# A nanobody against a stress-response A/B barrel protein

The starting design is a nanobody that sits against the helices and neighbouring loops of its target, a bacterial stress-response A/B barrel domain-containing protein.

Target sequence: MIKHIVLFKLADEAEGNSKTTNAAIIRQRLESLKELIPEIRKMEVLINHADAPAGNYDIMLDSEFCNLEDLEVYISHPEHQKVAAFIGKVRSERAAIDYEF

Starting nanobody: EVQLVESGGGVVQPGGSLRLSCAASGFTDRTGPMYWYRQAAGIERELIAYIHYDGRAHYVDSVKGRFTISRDNSENTMYLQMNSLRAEDTGLYYCARQEKNEDSDDDENNFIMHWGQGTLVTVSS

Backbone model:
């Protein structure tokens, strides 16, 4: 199994929305991919606590795949790419780790 | 320089069959998945099926059991066998493939979608 974890920092305002609104949009769009992309074994989007330090990342994607090939299919999937394009317009930083478990 | 060429569309009666083909050329990575989309009048293109390099296939519920996707990796060609066609299957059928955009930062979010020209399927009596 492969764990794919991604952290995003969001711009305070982007695409005409607040950071909070963009986080909710990202969560909804990422989590809906589970219905379109069978390779996704787990997809959960977690939001930084409102009272946590402002320097923390704003959202975390916690996802699981059977293997690296299935992860690559997800990454390149046209439906994921639509969501990724929106995220690219509203995020300021990204960090990721992929590991076997 | 990358090309995707669909063929096999046409006019058929309900319950009929068609076989679509998509020949791919010019892609540096030949091992990526290949996709079929369709577009009915007045709606956005929708994904209907895709296939891994190893032959694993996935379908949306509306075509599952009626459509079969396959690929011939030696010919770099994908096929869609469409059986038990219905009026709602009428539309423009596209094959698609992603290519990583090398001029982006290192983030995984930057791919170029390549599309064929589309082949028209009309299901009417």
């Amino acid at each position: 199994m492969i764990k794919h974890i991604v952290l995003f920092k969001l711009a305070d305002e982007a695409e005409g929305n607040s950071k909070t609104t963009n986080a909710a949009i990202i969560r909804q769009r990422l989590e809906s991919l589970k219905e379109l992309i069978p390779e996704i074994r787990k997809m959960e989007v977690l939001i930084n606590h409102a009272d946590a330090p402002a320097g923390n990342y704003d959202i975390m994607l916690d996802s699981e795949f059977c293997n690296l090939e299935d992860l690559e299919v997800y990454i390149s999937h046209p439906e994921h790419q639509k969501v990724a394009a929106f995220i690219g317009k509203v995020r300021s930083e990204r960090a990721a780790i992929d590991y076997e478990f | 320089e990358v090309q995707l060429v669909e063929s096999g569309g046409g006019v058929v009666q309900p319950g009929g069959s068609l076989r679509l083909s998509c020949a791919a050329s010019g892609f540096t990575d030949r091992t990526g998945p290949m996709y079929w989309y369709r577009q009915a009048a007045g709606i956005e293109r929708e994904l209907i099926a895709y296939i891994h390099y190893d032959g694993r296939a996935h379908y949306v519920d509306s075509v599952k059991g009626r459509f079969t996707i396959s690929r011939d990796n030696s010919e770099n060609t994908m096929y869609l066998q469409m059986n038990s066609l219905r009026a709602e299957d009428t539309g423009l059928y596209y094959c698609a493939r992603q290519e990583k955009n090398e001029d982006s930062d290192d983030d995984e979010n930057n791919f170029i979608m390549h599309w064929g020209q589309g082949t028209l399927v009309t299901v009417s009596s």

The binder's CDR2 loop meets target Pro38 and Glu39, while CDR1 and the adjoining framework cover target Val73 and His77 through Glu79. CDR3 stretches from target Ser76 toward Ala84 and the strand residue Arg94. Numbering runs sequentially along each chain and follows no antibody scheme.

All structures and binding changes here are computed by a model, and none is measured. Each design edits the running best, which is initially the starting nanobody.

## CDR2 and CDR1 at the target's loops

The first design combines His58→Asn and Asn109→Asp. In CDR2, His58 lies against target Pro38 and Glu39 and hydrogen-bonds to the latter; in CDR3, Asn109 rests on target Ala84. The pair has essentially no effect on predicted binding. Asn58 keeps the Pro38 contact and the hydrogen bond, which may be all this position needs, while Asp109 only grazes target Ile75 and Gln81.

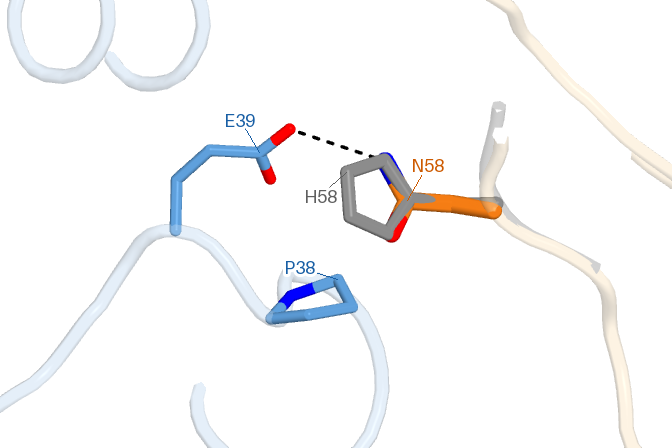
His58→Asn beside target Pro38 and Glu39, with the old side chain gray, the new one orange and target residues blue. Throughout, dashed lines are the polar contacts of just the one model drawn; some don't hold up in repeat predictions, and the text doesn't count them.

Tyr35→Val edits a CDR1 residue that lies against target His77 and Pro78. In simulations of the complex, this variant is predicted to bind less favorably than the running best. The model cannot place it reliably, so its contacts are unknown. Valine is probably too short to replace the broad ring.

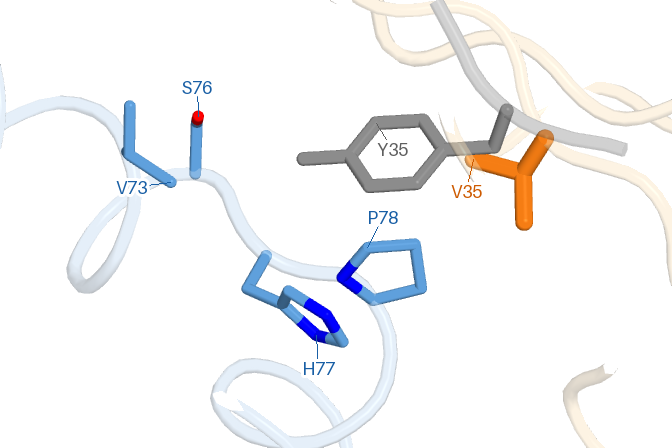
Tyr35→Val near target Val73, Ser76, His77 and Pro78.

## CDR3 along the helices

Glu108→Asp and Asn109→Ser shorten neighbouring side chains. Glu108 forms a salt bridge with target Arg94, and Asn109 touches target Ala84. Basically, the pair pushes predicted binding nowhere. Asp108 settles on Ala84 without the salt bridge, and Ser109 has no lasting partner, suggesting that the original contacts add little in this setting.

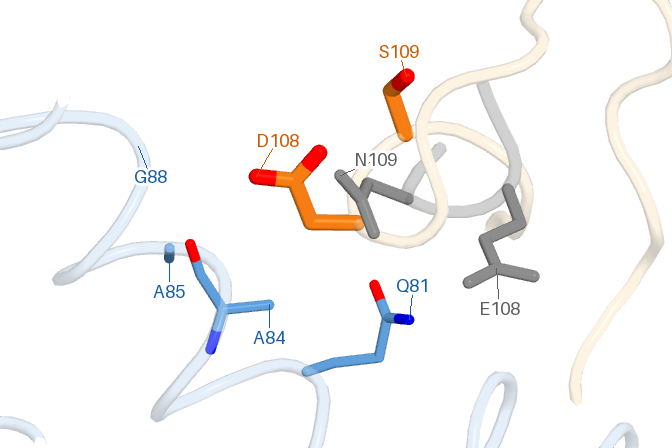
Glu108→Asp and Asn109→Ser near target Gln81, Ala84 and Ala85, with the old binder overlaid on the new pose.

Asn109→Tyr and Asn110→Tyr replace the residue on target Ala84 and a neighbour with no stable contact. Predicted binding is about the same. Tyr109 reaches target Ile75, and binder Tyr35 gains a hydrogen bond to target Ser76, but binder Tyr35 and Met113 both leave target Pro78. Such gains and losses may cancel.

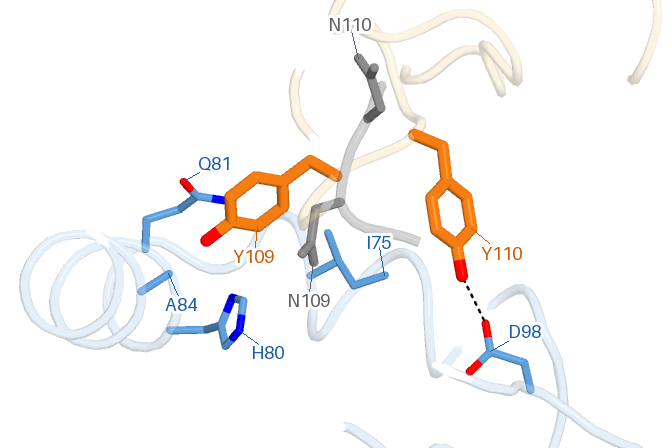
Asn109→Tyr and Asn110→Tyr near target Ile75, Gln81 and Ala84, with the old binder overlaid on the new pose.

Phe111→Tyr and Met113→Ile lie further along CDR3. Phe111 covers target Ile75, Ser76 and Gln81, and Met113 touches target Pro78. In simulations, this variant is predicted to bind far more favorably, and it becomes the running best. Tyr111 keeps the ring's contacts and adds hydrogen bonds to target Glu72 and, through the backbone, Gln81. Ile113 touches both Pro78 and Gln81. The added polar contacts or the stiffer, branched isoleucine could help, but this design cannot separate them.

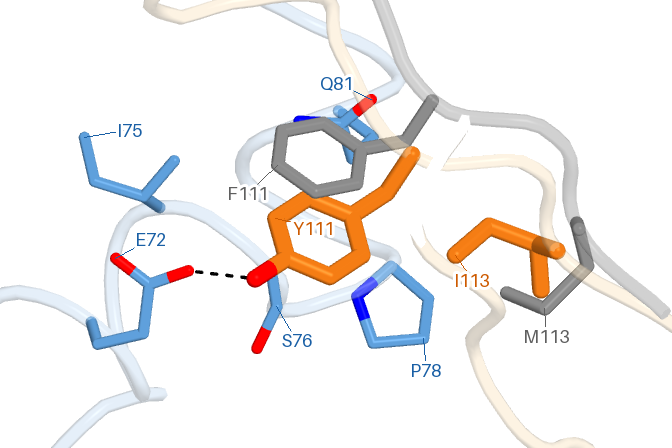
Phe111→Tyr and Met113→Ile beside target Glu72, Ile75, Ser76, Pro78 and Gln81.

With Tyr111 and Ile113 carried forward, Asn109→Asp puts a charge on the residue touching target Ala84. Basically, the edit leaves predicted binding where it is. Asp109 only brushes target Ile75, and binder Glu108 loses contacts with target His4, His80 and Gln81. This stretch seems able to rearrange at little cost.

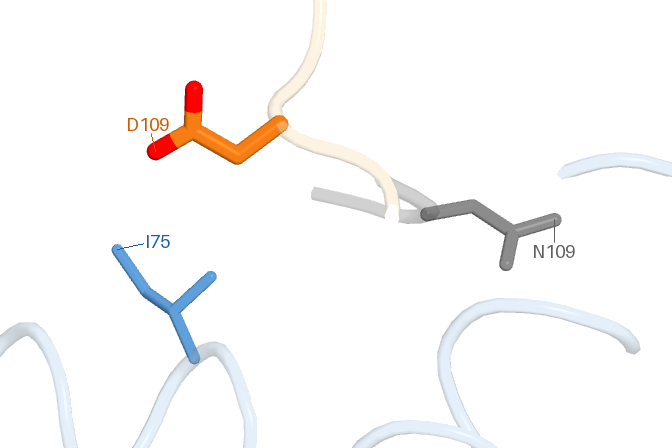
Asn109→Asp near target Ile75, with the old binder overlaid on the new pose.

## Around target His77 and Glu39

Tyr35→Ala comes with Arg56→Lys. Tyr35 rests on target His77 and Pro78, whereas Arg56 in CDR2 now only skims target Glu69 and Asp70. The pair greatly weakens predicted binding, and no dependable pose emerges. Removing the ring is the likelier cause, since lysine preserves the charge of a peripheral residue.

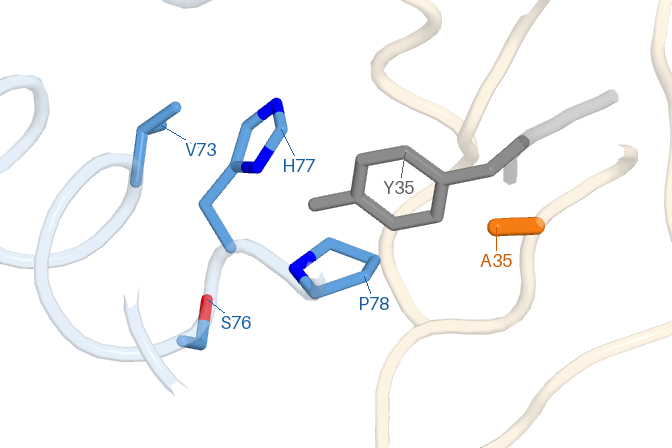
Tyr35→Ala near target Ser76, His77 and Pro78.

Tyr35→His and His58→Gly change both the ring on target His77 and Pro78 and a hydrogen-bond partner of target Glu39. The variant is computed to bind far less favorably than the running best, and its placement is uncertain. Histidine is smaller and more polar than tyrosine, and glycine has no side chain to offer Glu39, so either edit could contribute.

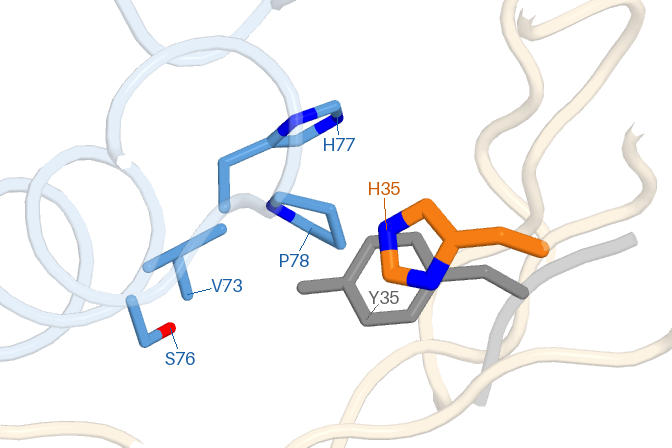
Tyr35→His near target Ser76, His77 and Pro78.

Tyr50→Phe and Arg56→Tyr both lie in CDR2. Tyr50 touches target Pro38, Glu39 and His77 and hydrogen-bonds to Glu39, while Arg56 grazes target Glu69 and Asp70. Basically, the pair pushes predicted binding downward. Phe50 keeps Pro38 and His77 but loses Glu39, binder His58 also loses its bond to Glu39, and Tyr56 finds no steady partner. Depriving that carboxylate of donors plausibly explains the drop, although neither edit is isolated.

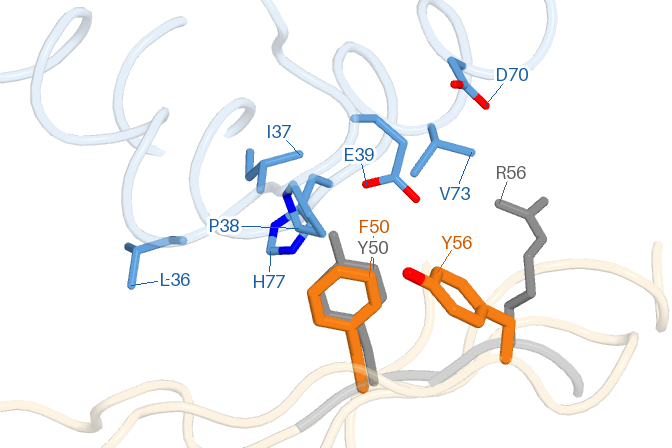
Tyr50→Phe and Arg56→Tyr with target Pro38, Glu39, Asp70 and His77.

## The rim and the Pro78 patch

Asp107→Tyr edits a CDR3 residue in slight contact with target Ile75 and Arg94. It has no appreciable effect on predicted binding. Tyr107 merely skims those residues and target His4 and Asp98, while binder Tyr111 loses its backbone bond to target Gln81. The added bulk apparently finds no snug site.

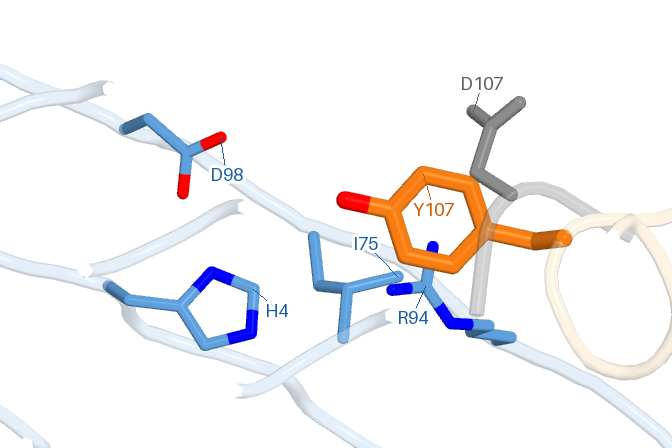
Asp107→Tyr near target His4, Ile75, Arg94 and Asp98.

Tyr35→Arg and Ile113→Thr alter two residues on target Pro78, which also touch target His77 and Gln81, respectively. In simulations, the variant is predicted to bind far less favorably than the running best. Arg35 still reaches Pro78 and hydrogen-bonds to target Ser76 and the Val73 backbone. However, Thr113 disengages, and binder Tyr37 loses its hold on target Glu79. New hydrogen bonds seem a poor exchange for the nonpolar fit here.

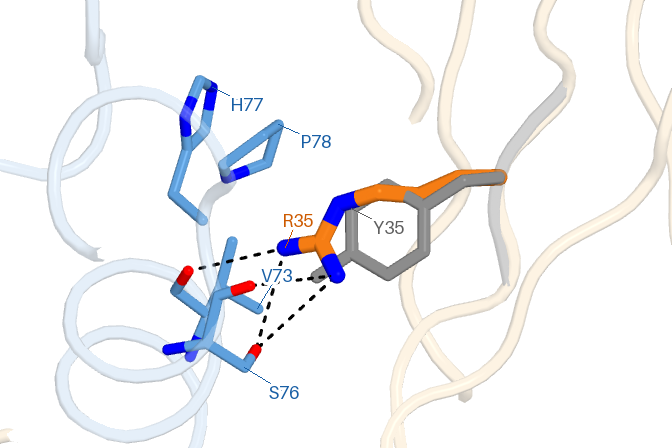
Tyr35→Arg near target Val73, Ser76, His77 and Pro78, with the old binder overlaid on the new pose.

Tyr111→Ala removes the ring that hydrogen-bonds to target Glu72 and covers target Ile75, Ser76 and Gln81. Basically, the edit moves predicted binding neither up nor down. Ala111 retains Ser76 and Gln81, including the backbone hydrogen bond. The ring and its Glu72 bond thus look dispensable, so the earlier gain may owe more to Ile113 or to backbone placement.

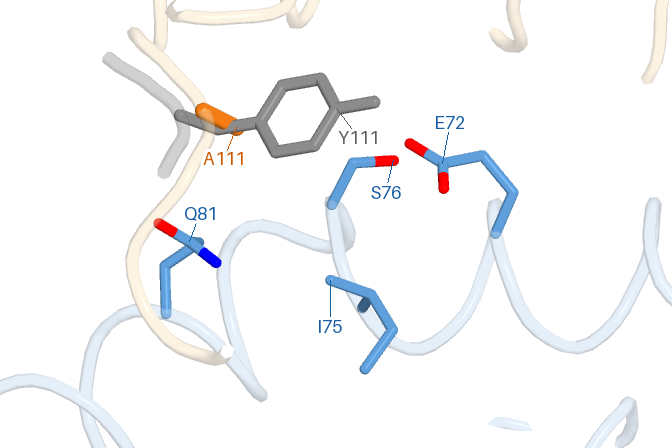
Tyr111→Ala beside target Glu72, Ile75, Ser76 and Gln81.

Arg56→Ser removes a positive charge loosely associated with target Glu69 and Asp70. Predicted binding is essentially unchanged. Ser56 makes no lasting contact, which suggests that this position contributes little despite the nearby acidic residues.

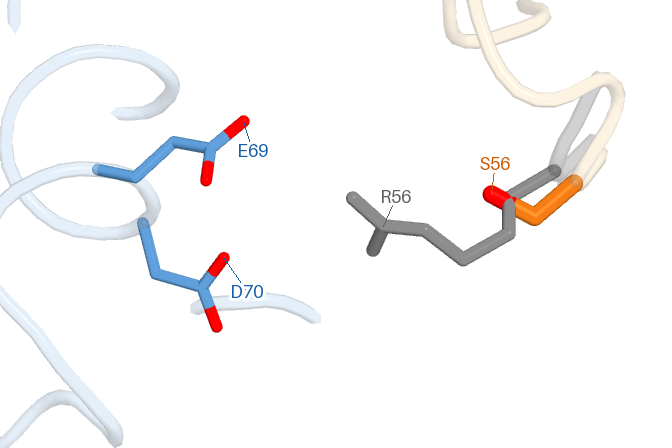
Arg56→Ser near target Glu69 and Asp70.

Tyr35→Phe takes the hydroxyl off the ring on target His77 and Pro78, while Asp107→Glu lengthens a residue grazing target Ile75 and Arg94. From simulations, the variant is expected to bind about as favorably as the running best. Phe35 keeps both contacts, implying that the six-membered ring is what matters. Glu107 forms a salt bridge with Arg94 without evident net benefit.

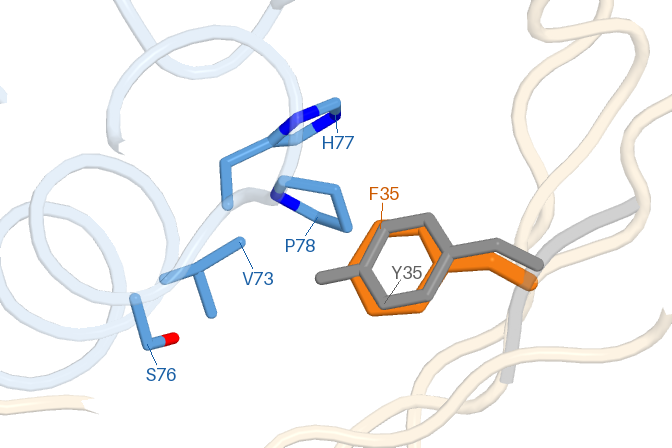
Tyr35→Phe near target Ser76, His77 and Pro78.

## Around target Gln81 and Arg94

Asn109→Ile makes the residue on target Ala84 hydrophobic. Basically, the edit pushes predicted binding nowhere. Ile109 only brushes target Ile75, and binder Glu108 sheds the same contacts as it does beside Asp109. Position 109 appears indifferent to the chemistry tried there.

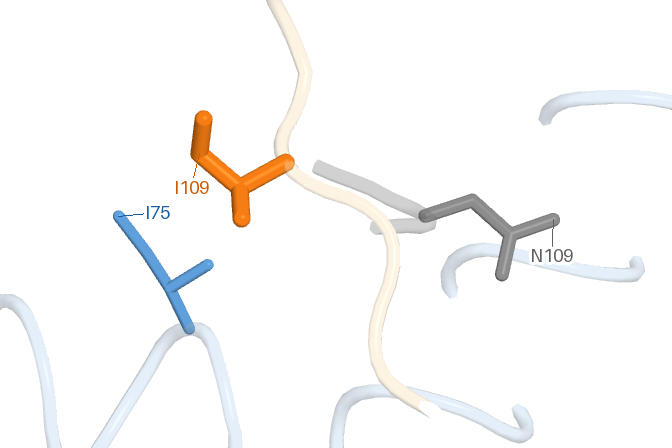
Asn109→Ile near target Ile75, with the old binder overlaid on the new pose.

Tyr35→Ala and Tyr111→Phe edit the ring on target His77 and Pro78 and the ring bonded to target Glu72. Together they sharply weaken predicted binding, leaving no trustworthy pose to inspect. Since position 111 tolerates even alanine, the missing ring at 35 is the likelier cause.

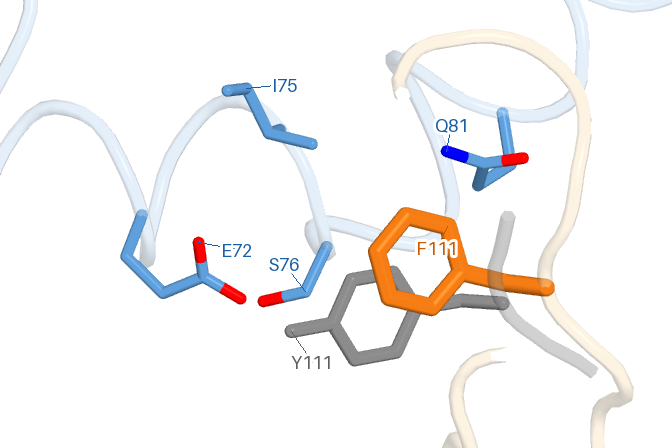
Tyr111→Phe near target Glu72, Ile75, Ser76 and Gln81.

His58→Tyr is paired with Tyr111→Phe. His58 touches target Pro38 and hydrogen-bonds to target Glu39, while Tyr111 bonds to target Glu72 and Gln81. In simulations, the variant is predicted to bind less favorably than the running best. Tyr58 keeps only Pro38, and Phe111 only target Ile75 and Ser76. Losing the Glu39 bond would fit the result with Phe50, though the lost Gln81 contacts may also count.

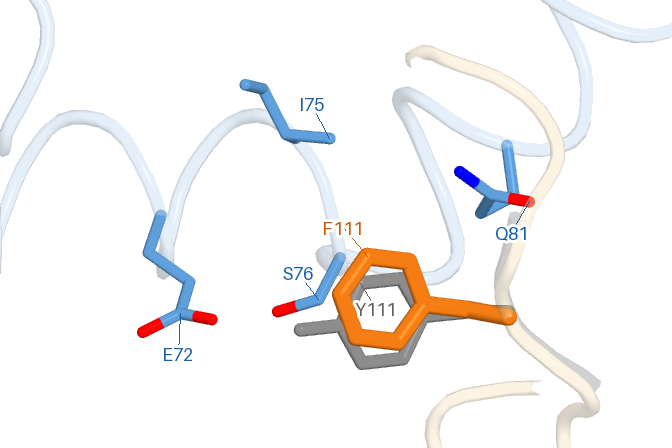
Tyr111→Phe with target Glu72, Ile75, Ser76 and Gln81.

Asp107→Pro returns to the residue that lightly touches target Ile75 and Arg94. Basically, the edit pushes predicted binding upward, and this design becomes the running best. Pro107 lies against Arg94. Because tyrosine also removes the charge without a gain, the likely benefit is proline's compact fit or its stiffening of the loop.

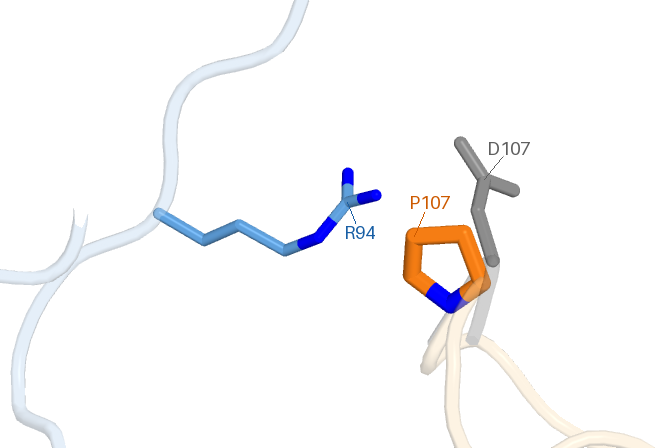
Asp107→Pro beside target Arg94.

With Pro107 retained, Gln98→Val and Glu108→Asp edit the base and middle of CDR3. Gln98 hydrogen-bonds to target Ser76, and Glu108 bonds to target His80 and Gln81 and pairs with target Arg94. The edits improve predicted binding and are carried forward. Val98 rests on target Ser76 and Pro78. Asp108 gives up His80 but keeps the Arg94 salt bridge and the backbone bond to Gln81, which binder Asn110 now also engages through its backbone. Extra nonpolar cover on Pro78 or a better-seated loop could be responsible, and neither edit can take sole credit.

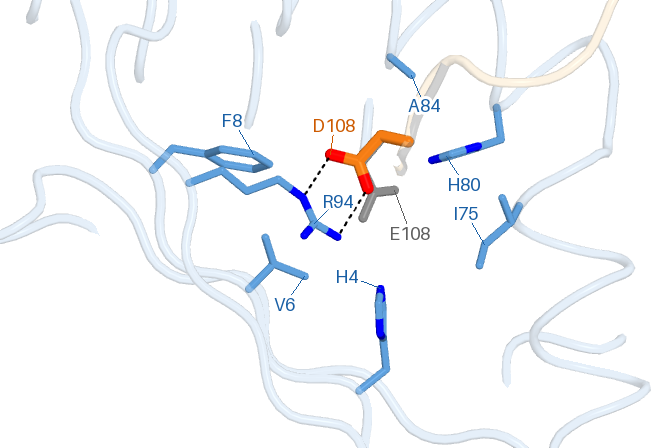
Glu108→Asp near target Ile75, His80, Ala84 and Arg94.

## The whole interface

The best design overall carries Gln98→Val, Asp107→Pro, Glu108→Asp, Phe111→Tyr and Met113→Ile. Its interface is modelled with confidence, and it is predicted to bind far more favorably than the start.

Its sequence: EVQLVESGGGVVQPGGSLRLSCAASGFTDRTGPMYWYRQAAGIERELIAYIHYDGRAHYVDSVKGRFTISRDNSENTMYLQMNSLRAEDTGLYYCARVEKNEDSDDPDNNYIIHWGQGTLVTVSS

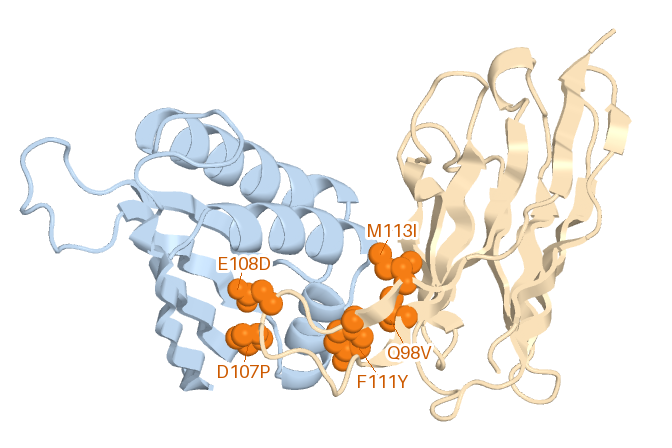
The final complex, with the target pale blue, the binder pale orange and side chains that differ from the start as orange spheres.

The predictions favor a binder that covers target His77 and Pro78 with largely nonpolar surface. Binder position 35 needs tyrosine or phenylalanine, and designs with alanine, valine, histidine or arginine there all fare worse. Val98 and Ile113 add to that cover, although each arrives with a second edit. Nearby, framework Tyr37 hydrogen-bonds to target Glu79.

At target Glu39, the predictions favor keeping the hydrogen bonds from binder Tyr50, His52 and His58, with asparagine an apparent alternative at 58. Edits that remove these donors are best avoided.

In CDR3, they favor proline at 107 against target Arg94, alongside an aspartate at 108 and backbone hydrogen bonds to target Gln81. Binder positions 56 and 109 tolerate varied side chains, and 111 accepts alanine. Extra bulk or charge at 109, like extra bulk at 107, brings no predicted gain.